# Recognition of FliS by a helical minibinder

The target was the flagellar secretion chaperone FliS from an unclassified member of the Cyanobacteriota: MNQYAPYVNTYKNQRVETASPETLIIMLYDGAIRFLNVAKSAQADGDIETFHNHVVKAQRIVFELMASLDMEIGGEVAGNLYRLYDYLHSQLIQADLKTNVLLLDEVQTHLRELRDSWQQAIEISKKGESASGQASDQNDSAQGSRSGNVYSA

The starting design was a minibinder of 71 residues: MITETVFYFLLQGAILLYENSGKDDERAKHIIRALLIILGEFYEENKDSEDENIKRLIKKYEEFIEEYLNQ

Predicted starting complex, target first:
């Protein structure tokens, strides 16, 4: 199976369930990470135009994610996310100015951590939804809902 | 480059988000703009494709962009 086949199967299996906001956010992280992979490969080849263009695409995704945060509903979590996105955006600007792939690596590390955290929050939310059997167990769902990152991006 | 399947999935997501949000939903607009950055890469690489499935996707993207920009 080549690297493209998993998306075909996922699409077919998720046709009825597609377009969830949570899935779109994960795909934005993946998109930004991929643009930075292209930028790093372009820098290794001396292709400065492709490097710049793809770093800018990643910058734009991070900016839109930052601008999409609901600071009133998200509270401290949204504030922490805002500061992290602002940092990543600033690092991408510096990476572009300096043609510095080490800064891209740093940003990608944070984006992967955010992506993984978002994925975990989705999985916890699904488990909380299925644990509706015992009323006293609803306290655990509060911990699941504390992962408000599902809606803050 | 994303695949045509991923493009379809993201495009449908952007369309649904646009249709289900109010005109004043600035947060939804930001997410749609981010999605358009990813979709735009596929569009630029494939807008002259002769593959009928890709041509159909490209046409749907163009229709969405025209509607989105005129709102």
């Amino acid at each position: 199976m080549n690297q493209y086949a998993p998306y075909v199967n996922t699409y077919k299996n998720q046709r009825v369930e597609t377009a969830s906001p949570e899935t779109l956010i994960i795909m934005l992280y993946d998109g930004a990470i991929r643009f930075l992979n292209v930028a790093k490969s372009a820098q290794a080849d001396g292709d400065i135009e492709t490097f710049h263009n793809h770093v800018v695409k990643a910058q734009r995704i991070v900016f839109e994610l930052m601008a999409s945060l609901d600071m009133e509903i998200g509270g401290e979590v949204a504030g922490n996310l805002y500061r992290l996105y602002d940092y990543l955006h600033s690092q991408l600007i510096q990476a572009d100015l300096k043609t510095n792939v080490l800064l891209l690596d740093e940003v990608q590390t944070h984006l992967r951590e955010l992506r993984d955290s978002w994925q975990q929050a989705i999985e916890i939310s699904k488990k909380g939804e299925s644990a509706s059997g015992q009323a006293s167990d609803q306290n655990d769902s509060a911990q699941g809902s504390r992962s408000g990152n599902v809606y803050s991006a | 480059m994303i695949t045509e399947t991923v493009f379809y999935f993201l495009l449908q997501g952007a369309i649904l988000l646009y249709e289900n949000s109010g005109k004043d939903d600035e947060r939804a607009k930001h997410i749609i703009r981010a999605l358009l950055i990813i979709l735009g890469e596929f569009y630029e690489e494939n807008k002259d494709s002769e593959d009928e499935n890709i041509k159909r996707l490209i046409k749907k993207y163009e229709e969405f962009i025209e509607e989105y920009l005129n709102q």

The site on FliS had a nonpolar floor formed by Leu24, Met27, Leu28, Phe35 and Ile61. Charged residues bordered it, including the basic Arg34, Lys57 and Arg60 and the acidic Glu64 and Asp70. The binder's second helix ran across this surface, from its Arg27 beside target Asp70 to its Glu41 beside target Arg34. Its first helix lay against target Tyr11, Thr18, Ala19 and Met27.

All structures and binding outcomes described here were predicted by computation, and none was measured in an experiment. Each step applied edits to the running best, which was initially the starting design.

## The nonpolar floor and its basic rim

Step 1 changed binder Val6 to Leu and Gly13 to Trp. With these edits, the binder's affinity was predicted to fall sharply. Val6 had only grazed target Met27, as Gly13 had target Ala19 and Leu24, and the variant could not be placed reliably on FliS. A glycine with little contact may still have no room for an indole ring, although the effects of the two edits could not be separated. Neither was kept.

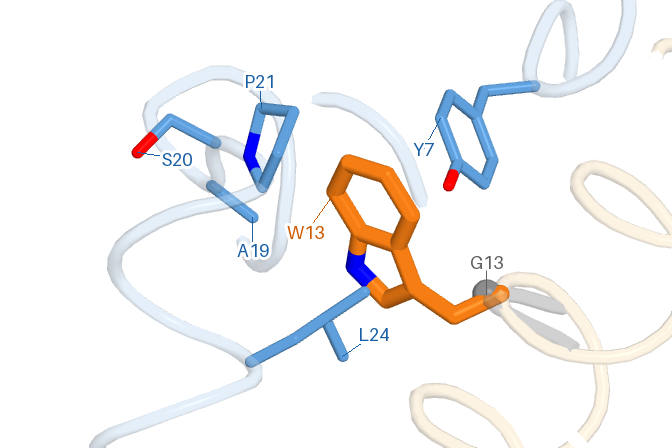
Binder Gly13 to Trp is shown near target Ala19, Pro21 and Leu24, with the old residue in gray, the new one in orange and target residues in blue. Each close-up shows one of several predicted models, with close polar atoms joined by dashes; a bond that most other predictions lack is treated as absent in the text.

Step 2 changed binder Ile2 to Leu and Glu41 to Asp. What this did, in essence, was leave predicted binding as it was. Either residue at position 2 merely brushed target Arg34. The shorter Asp41 still lay against target Phe35, but its salt bridge went to target Lys57 instead of Arg34. The pose shifted, and binder His30 lost its packing against target Glu64. One ion pair had apparently been traded for another of similar worth, and the starting design stayed.

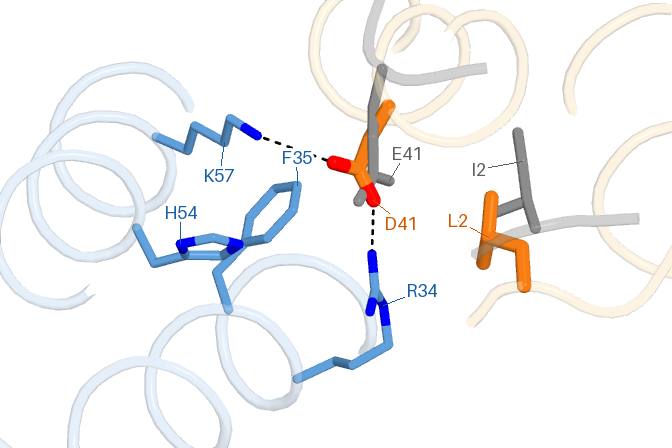
Binder Glu41 to Asp and Ile2 to Leu are shown with target Arg34, Phe35, His54 and Lys57.

Step 3 changed binder Met1 to Tyr and Ile37 to Glu. Relative to the running best, the variant greatly reduced predicted binding. Met1 had scarcely reached target Arg34, whereas Ile37 had nestled among target Phe35, Lys57, Arg60 and Ile61. No dependable bound structure emerged. Despite the basic residues nearby, a carboxylate pressed against phenylalanine and isoleucine would give up water for little return, a plausible cause of the loss. Both edits were dropped.

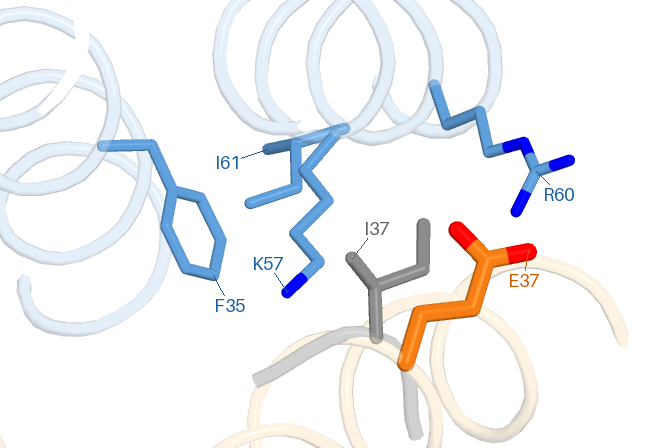
Binder Ile37 to Glu is overlaid on the earlier pose, among target Phe35, Lys57, Arg60 and Ile61.

## The surface around target Glu64 and Leu28

Step 4 changed binder His30 to Glu and Ala34 to Tyr. The pair was predicted to render the binder far less potent than the running best, and was discarded. His30 had hydrogen-bonded to target Glu64 and rested against Ala67 and Ser68, while the methyl group of Ala34 had fitted against target Leu28 and Glu64. The variant's position was uncertain, so repulsion between neighboring acids and crowding by the tyrosine remained only likely explanations.

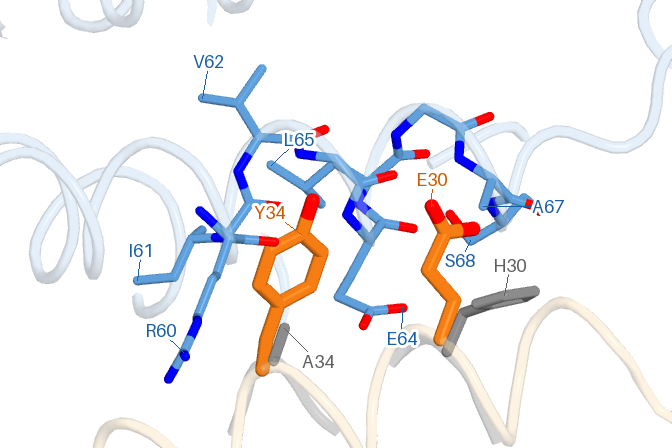
Binder Ala34 to Tyr and His30 to Glu are superimposed on the earlier pose, along target Arg60 through Ser68.

Step 5 changed binder His30 to Ser and Arg33 to Leu. The computed binding outlook was strongly negative. Both original residues had engaged target Glu64, the histidine through a hydrogen bond and the arginine through a salt bridge. Serine has a shorter reach and leucine has no charge, so the edits may have left that carboxylate without partners. The variant yielded no trustworthy complex and was set aside.

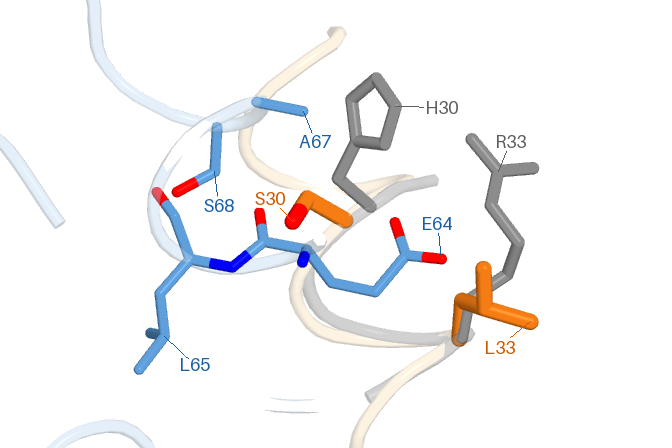
Binder His30 to Ser and Arg33 to Leu are placed on the earlier pose beside target Glu64, Ala67 and Ser68.

Step 6 changed binder Tyr8 to His and Ala34 to Ser. Under these edits, the modelled interface became much weaker. Tyr8 had leaned on target Tyr11, and Ala34 on target Leu28 and Glu64, but no new contacts could be assigned with confidence. Histidine offers less aromatic surface, and serine would bring a hydroxyl next to a leucine. Either could have been costly, and neither was retained.

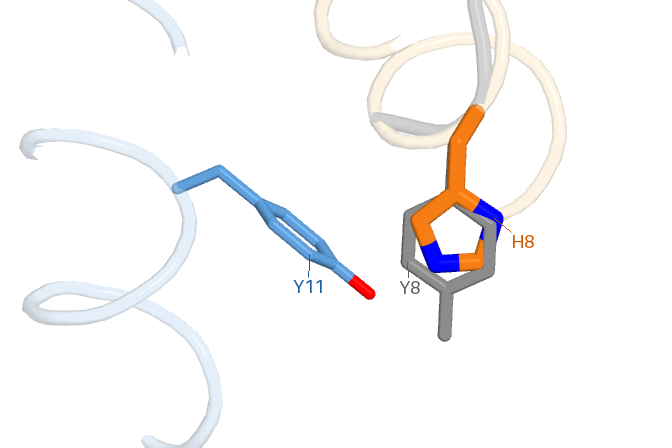
Binder Tyr8 to His is overlaid on the earlier pose next to target Tyr11.

Step 7 changed binder Phe9 to Trp and Ala34 to Trp. When the binder carried both, its expected affinity fell steeply. Phe9 had lain against target Thr18, and Ala34 had already reached the target with only a methyl group. A tryptophan in place of that alanine could have propped the helices apart, though no settled pose was available to show it. The running best was unchanged.

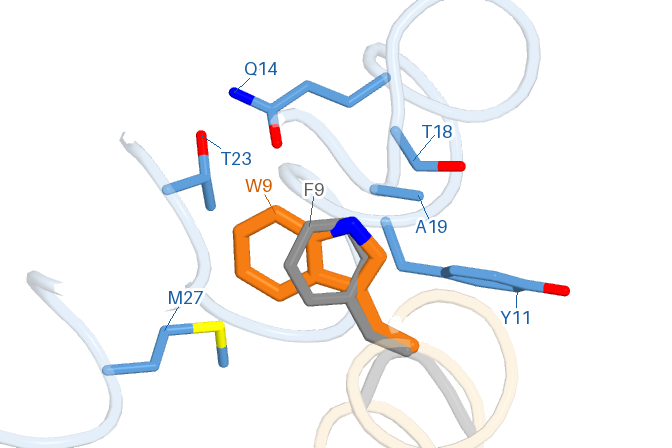
Binder Phe9 to Trp is superimposed on the earlier pose near target Gln14, Thr18 and Met27.

Step 8 changed binder Gly13 to Leu and His30 to Ile. Their basic effect was to reduce predicted binding severely. The variant lacked a convincing binding mode and was not kept. As in step 1, bulk had been added where glycine approached target Ala19 and Leu24. Isoleucine also could not supply the hydrogen bond that His30 had made to target Glu64, so crowding and a lost polar contact were both possible causes.

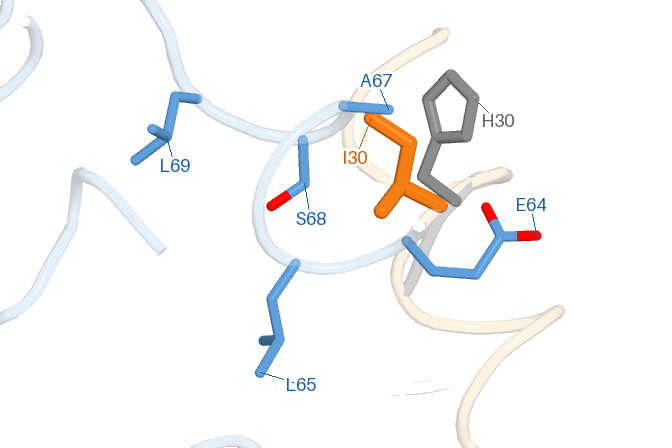
Binder His30 to Ile is placed on the earlier pose with target Glu64, Ala67 and Ser68.

## Target Arg34, Lys57 and the adjoining floor

Step 9 changed binder Ala34 to Arg and Glu41 to Arg. What the variant did to computed binding was lower it far below that of the running best. A long, charged side chain replaced the methyl beside target Leu28, and a positive charge replaced the acid that had paired with target Arg34. Poor fit and repulsion from the basic rim were reasonable inferences, but the bound geometry was unresolved. The edits were dropped.

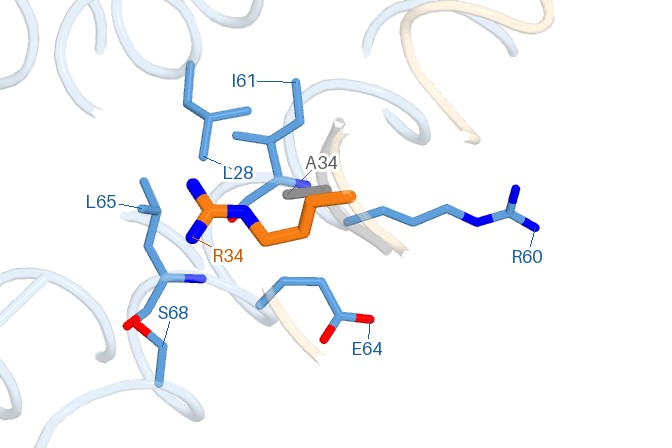
Binder Ala34 to Arg is overlaid on the earlier pose among target Leu28, Ile61, Glu64 and Leu65.

Step 10 changed binder Val6 to Glu and Glu41 to Asp. The prediction was that these edits would make the binder more potent, and the variant became the running best. Where Val6 had only skimmed target Met27, Glu6 formed a salt bridge with target Arg34. Asp41 stayed against target Phe35 and paired with Lys57, while binder His30 again lost its packing against target Glu64.

The comparison with step 2 was instructive. There, the move to Lys57 had cost target Arg34 its partner, whereas here each basic residue had an acid of its own. This suggested that the gain came from satisfying both, although Glu6 was never tried alone.

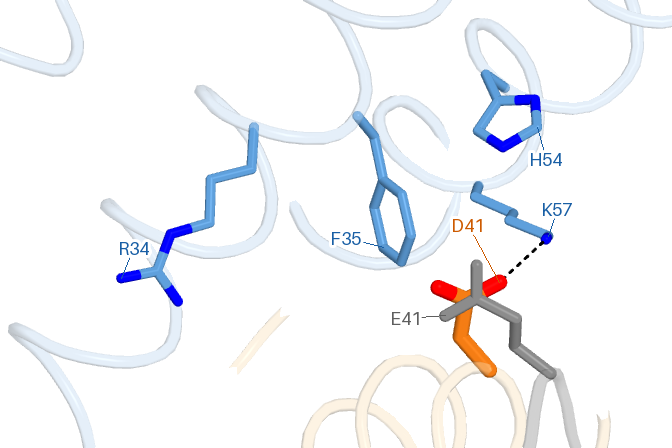
Binder Glu41 to Asp is shown with target Arg34, Phe35, His54 and Lys57.

Step 11 changed binder Tyr8 to Phe and Ala34 to Lys. The outlook for binding, as modelled, was much poorer, and the edits were not carried forward. The first removed a hydroxyl from the ring that had met target Tyr11, and the second put a long, charged chain where alanine had met target Leu28 and Glu64. No reliable complex resulted. Tyrosine, serine, tryptophan, arginine and lysine at binder position 34 had each accompanied a large loss, suggesting a need for something both small and nonpolar, though each had come with another edit.

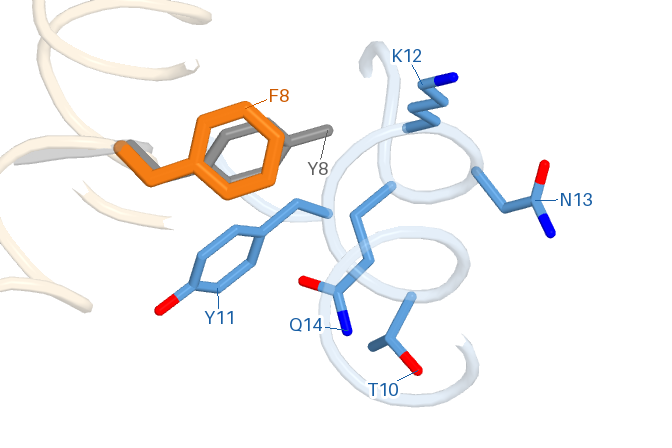
Binder Tyr8 to Phe is superimposed on the earlier pose beside target Thr10 through Gln14.

Step 12 changed binder Ile38 to Ala and Gly40 to Ser. Under this pair, the predicted interface became stronger, and both edits joined the running best. Ile38 had pressed against target Leu28, Gly31, Phe35 and Ile61, whereas Ala38 made only light contact with the floor. Ser40 hydrogen-bonded to target Lys57, where glycine had made no lasting contact.

The binder also shifted. Its Asp41 gained a hydrogen bond to target His54, its Glu44 a salt bridge to target Lys57, and its Ile2 packing against target Arg34. The bridge from binder Glu6 to target Arg34 was lost, as was the contact of binder Ile37 with target Phe35. The smaller side chain may have let the helix settle toward its polar partners, but the credit belonged to the pair.

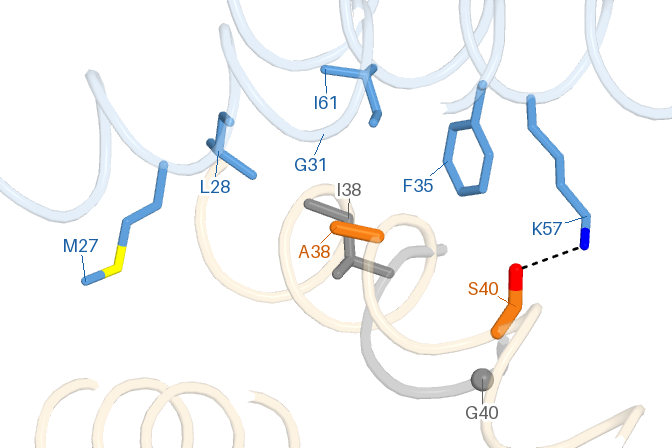
Binder Ile38 to Ala and Gly40 to Ser are shown with target Leu28, Gly31, Phe35, Lys57 and Ile61.

## Target Met27, Leu24 and the neighboring loop

Step 13 changed binder Leu10 to Lys and Ala14 to Met. A binder carrying these edits was expected to lose much of its affinity, and the variant was discarded. Lys10 lay against target Met27 as leucine had, but brought its positive charge close to target Arg34. Met14 just reached target Leu24, where alanine had had no steady partner. In the shifted pose, binder Tyr8, Phe9 and Leu17 gained packing against target Tyr11, Gln14 and Leu24, respectively. These additions apparently could not offset a poorly placed charge.

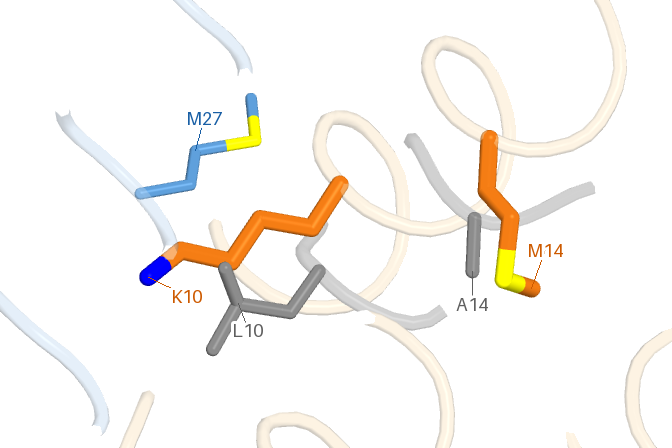
Binder Leu10 to Lys and Ala14 to Met are shown with target Met27.

Step 14 combined binder Leu10 to Lys with Leu35 to Ala. What these edits did, essentially, was cut predicted binding by a wide margin. Lys10 again rested on target Met27. Leu35 had covered target Leu24 and Leu28, but Ala35 only grazed target Met27 and Leu28. The binder moved, bringing its Leu17 and Ile31 onto target Leu24 and its Ala38 backbone into a hydrogen bond with target Arg34. The loss shared with step 13 cast suspicion on the lysine, although thinner nonpolar packing could also have contributed. Neither edit was kept.

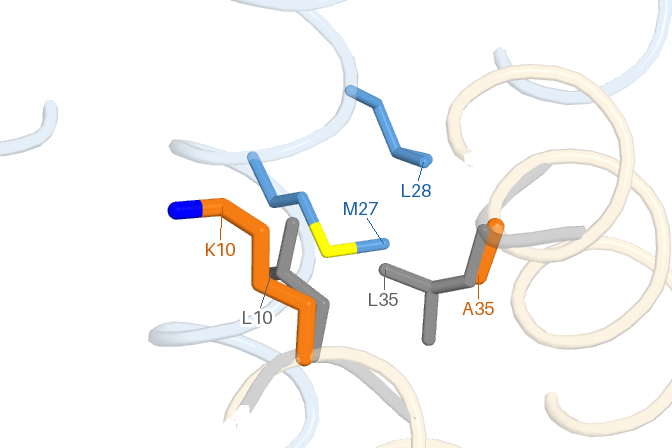
Binder Leu10 to Lys and Leu35 to Ala are shown near target Met27 and Leu28, with the old binder laid onto the new pose.

Step 15 changed binder Phe9 to Gln and Ala14 to Met. The variant greatly improved predicted binding relative to the running best, and took its place. Phe9 had by then been lying against target Met27. Gln9 instead met target Val16 and hydrogen-bonded to the backbone of target Glu17, while Met14 again made only slight contact with target Leu24. As the pose adjusted, binder Thr5 and Tyr8 closed on target Val16 and binder Glu6 on target Met27, while binder Ile31 left target Leu28.

Loops often expose backbone groups that an amide can satisfy and a phenyl ring cannot. That chemistry made glutamine the likelier source of the gain, but no variant separated it from the methionine.

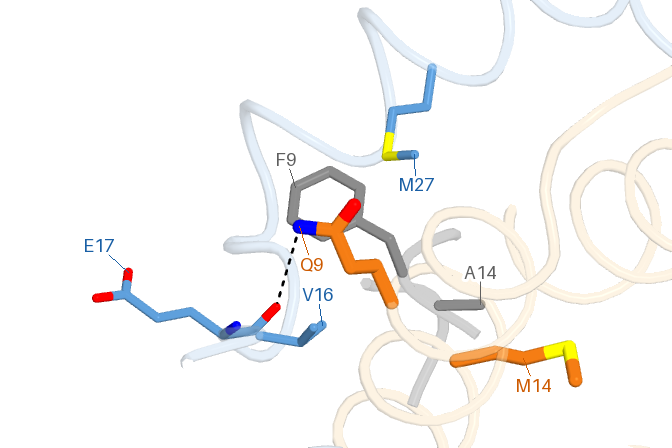
Binder Phe9 to Gln and Ala14 to Met are shown with target Val16, Glu17 and Met27.

Step 16 changed binder Leu17 to Ile and Asp24 to Ser. Under these edits, the computed interface became neither appreciably stronger nor weaker. Ile17 kept the leucine's contact with target Tyr151 and added target Leu24, while binder loop position 24 had no steady contact in either form. Binder Glu4 gained a salt bridge to target Lys12, which binder Asn53 also touched, but binder Gln12 and Leu35 lost their packing against target Thr18 and Leu24, respectively. Gains and losses seemed to cancel, and the running best stood.

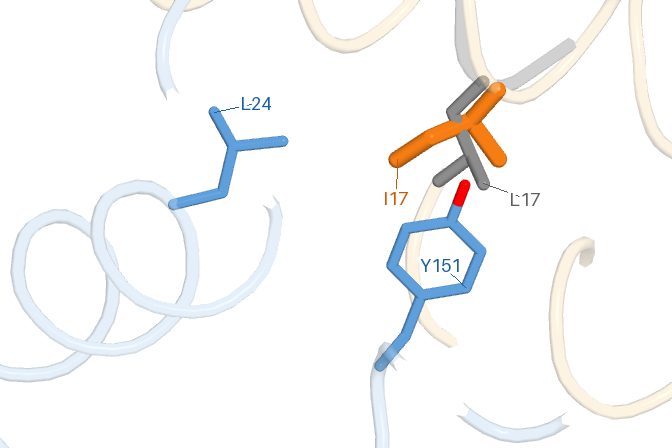
Binder Leu17 to Ile is shown with target Leu24 and Tyr151.

## The interface as a whole

The best design overall came from step 15. It carried Val6 to Glu, Phe9 to Gln, Ala14 to Met, Ile38 to Ala, Gly40 to Ser and Glu41 to Asp. It was predicted to bind far better than the starting design, through a confidently modelled interface in which binder Glu6 once more paired with target Arg34.

Its sequence was: MITETEFYQLLQGMILLYENSGKDDERAKHIIRALLIALSDFYEENKDSEDENIKRLIKKYEEFIEEYLNQ

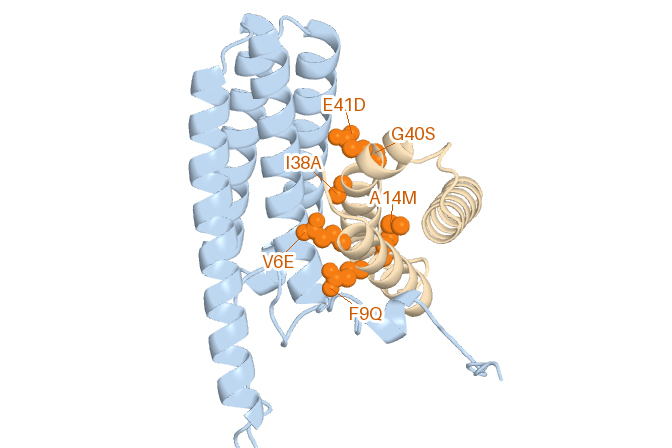
The whole final complex is shown with the target in pale blue, the binder in pale orange and the side chains that differ from the start as orange spheres.

The predictions favored a second helix with a nonpolar center: binder Ala34 against target Leu28, Leu35 over target Leu24 and Leu28, and Ile37 against target Phe35 and Ile61. Alanine sufficed at position 38 when accompanied by Ser40. Polar residues matched the rims, with binder Arg27 facing target Asp70, binder His30 and Arg33 facing target Glu64, and binder Ser40, Asp41 and Glu44 gathered around target Lys57.

On the first helix, the predictions favored an acid at position 6 for target Arg34, tyrosine at 8 for target Tyr11 and Val16, and leucine at 10 for target Met27. Glutamine at 9, introduced with methionine at 14, engaged the backbone of the target loop.

They disfavored binders with bulk at position 13, larger or more polar residues at 34, lysine at 10, glutamate at 37, alanine at 35 or arginine at 41, as well as those lacking a polar partner that target Glu64 had originally had. Because every edit was tried in a pair, these cautions applied most firmly to the combinations tested.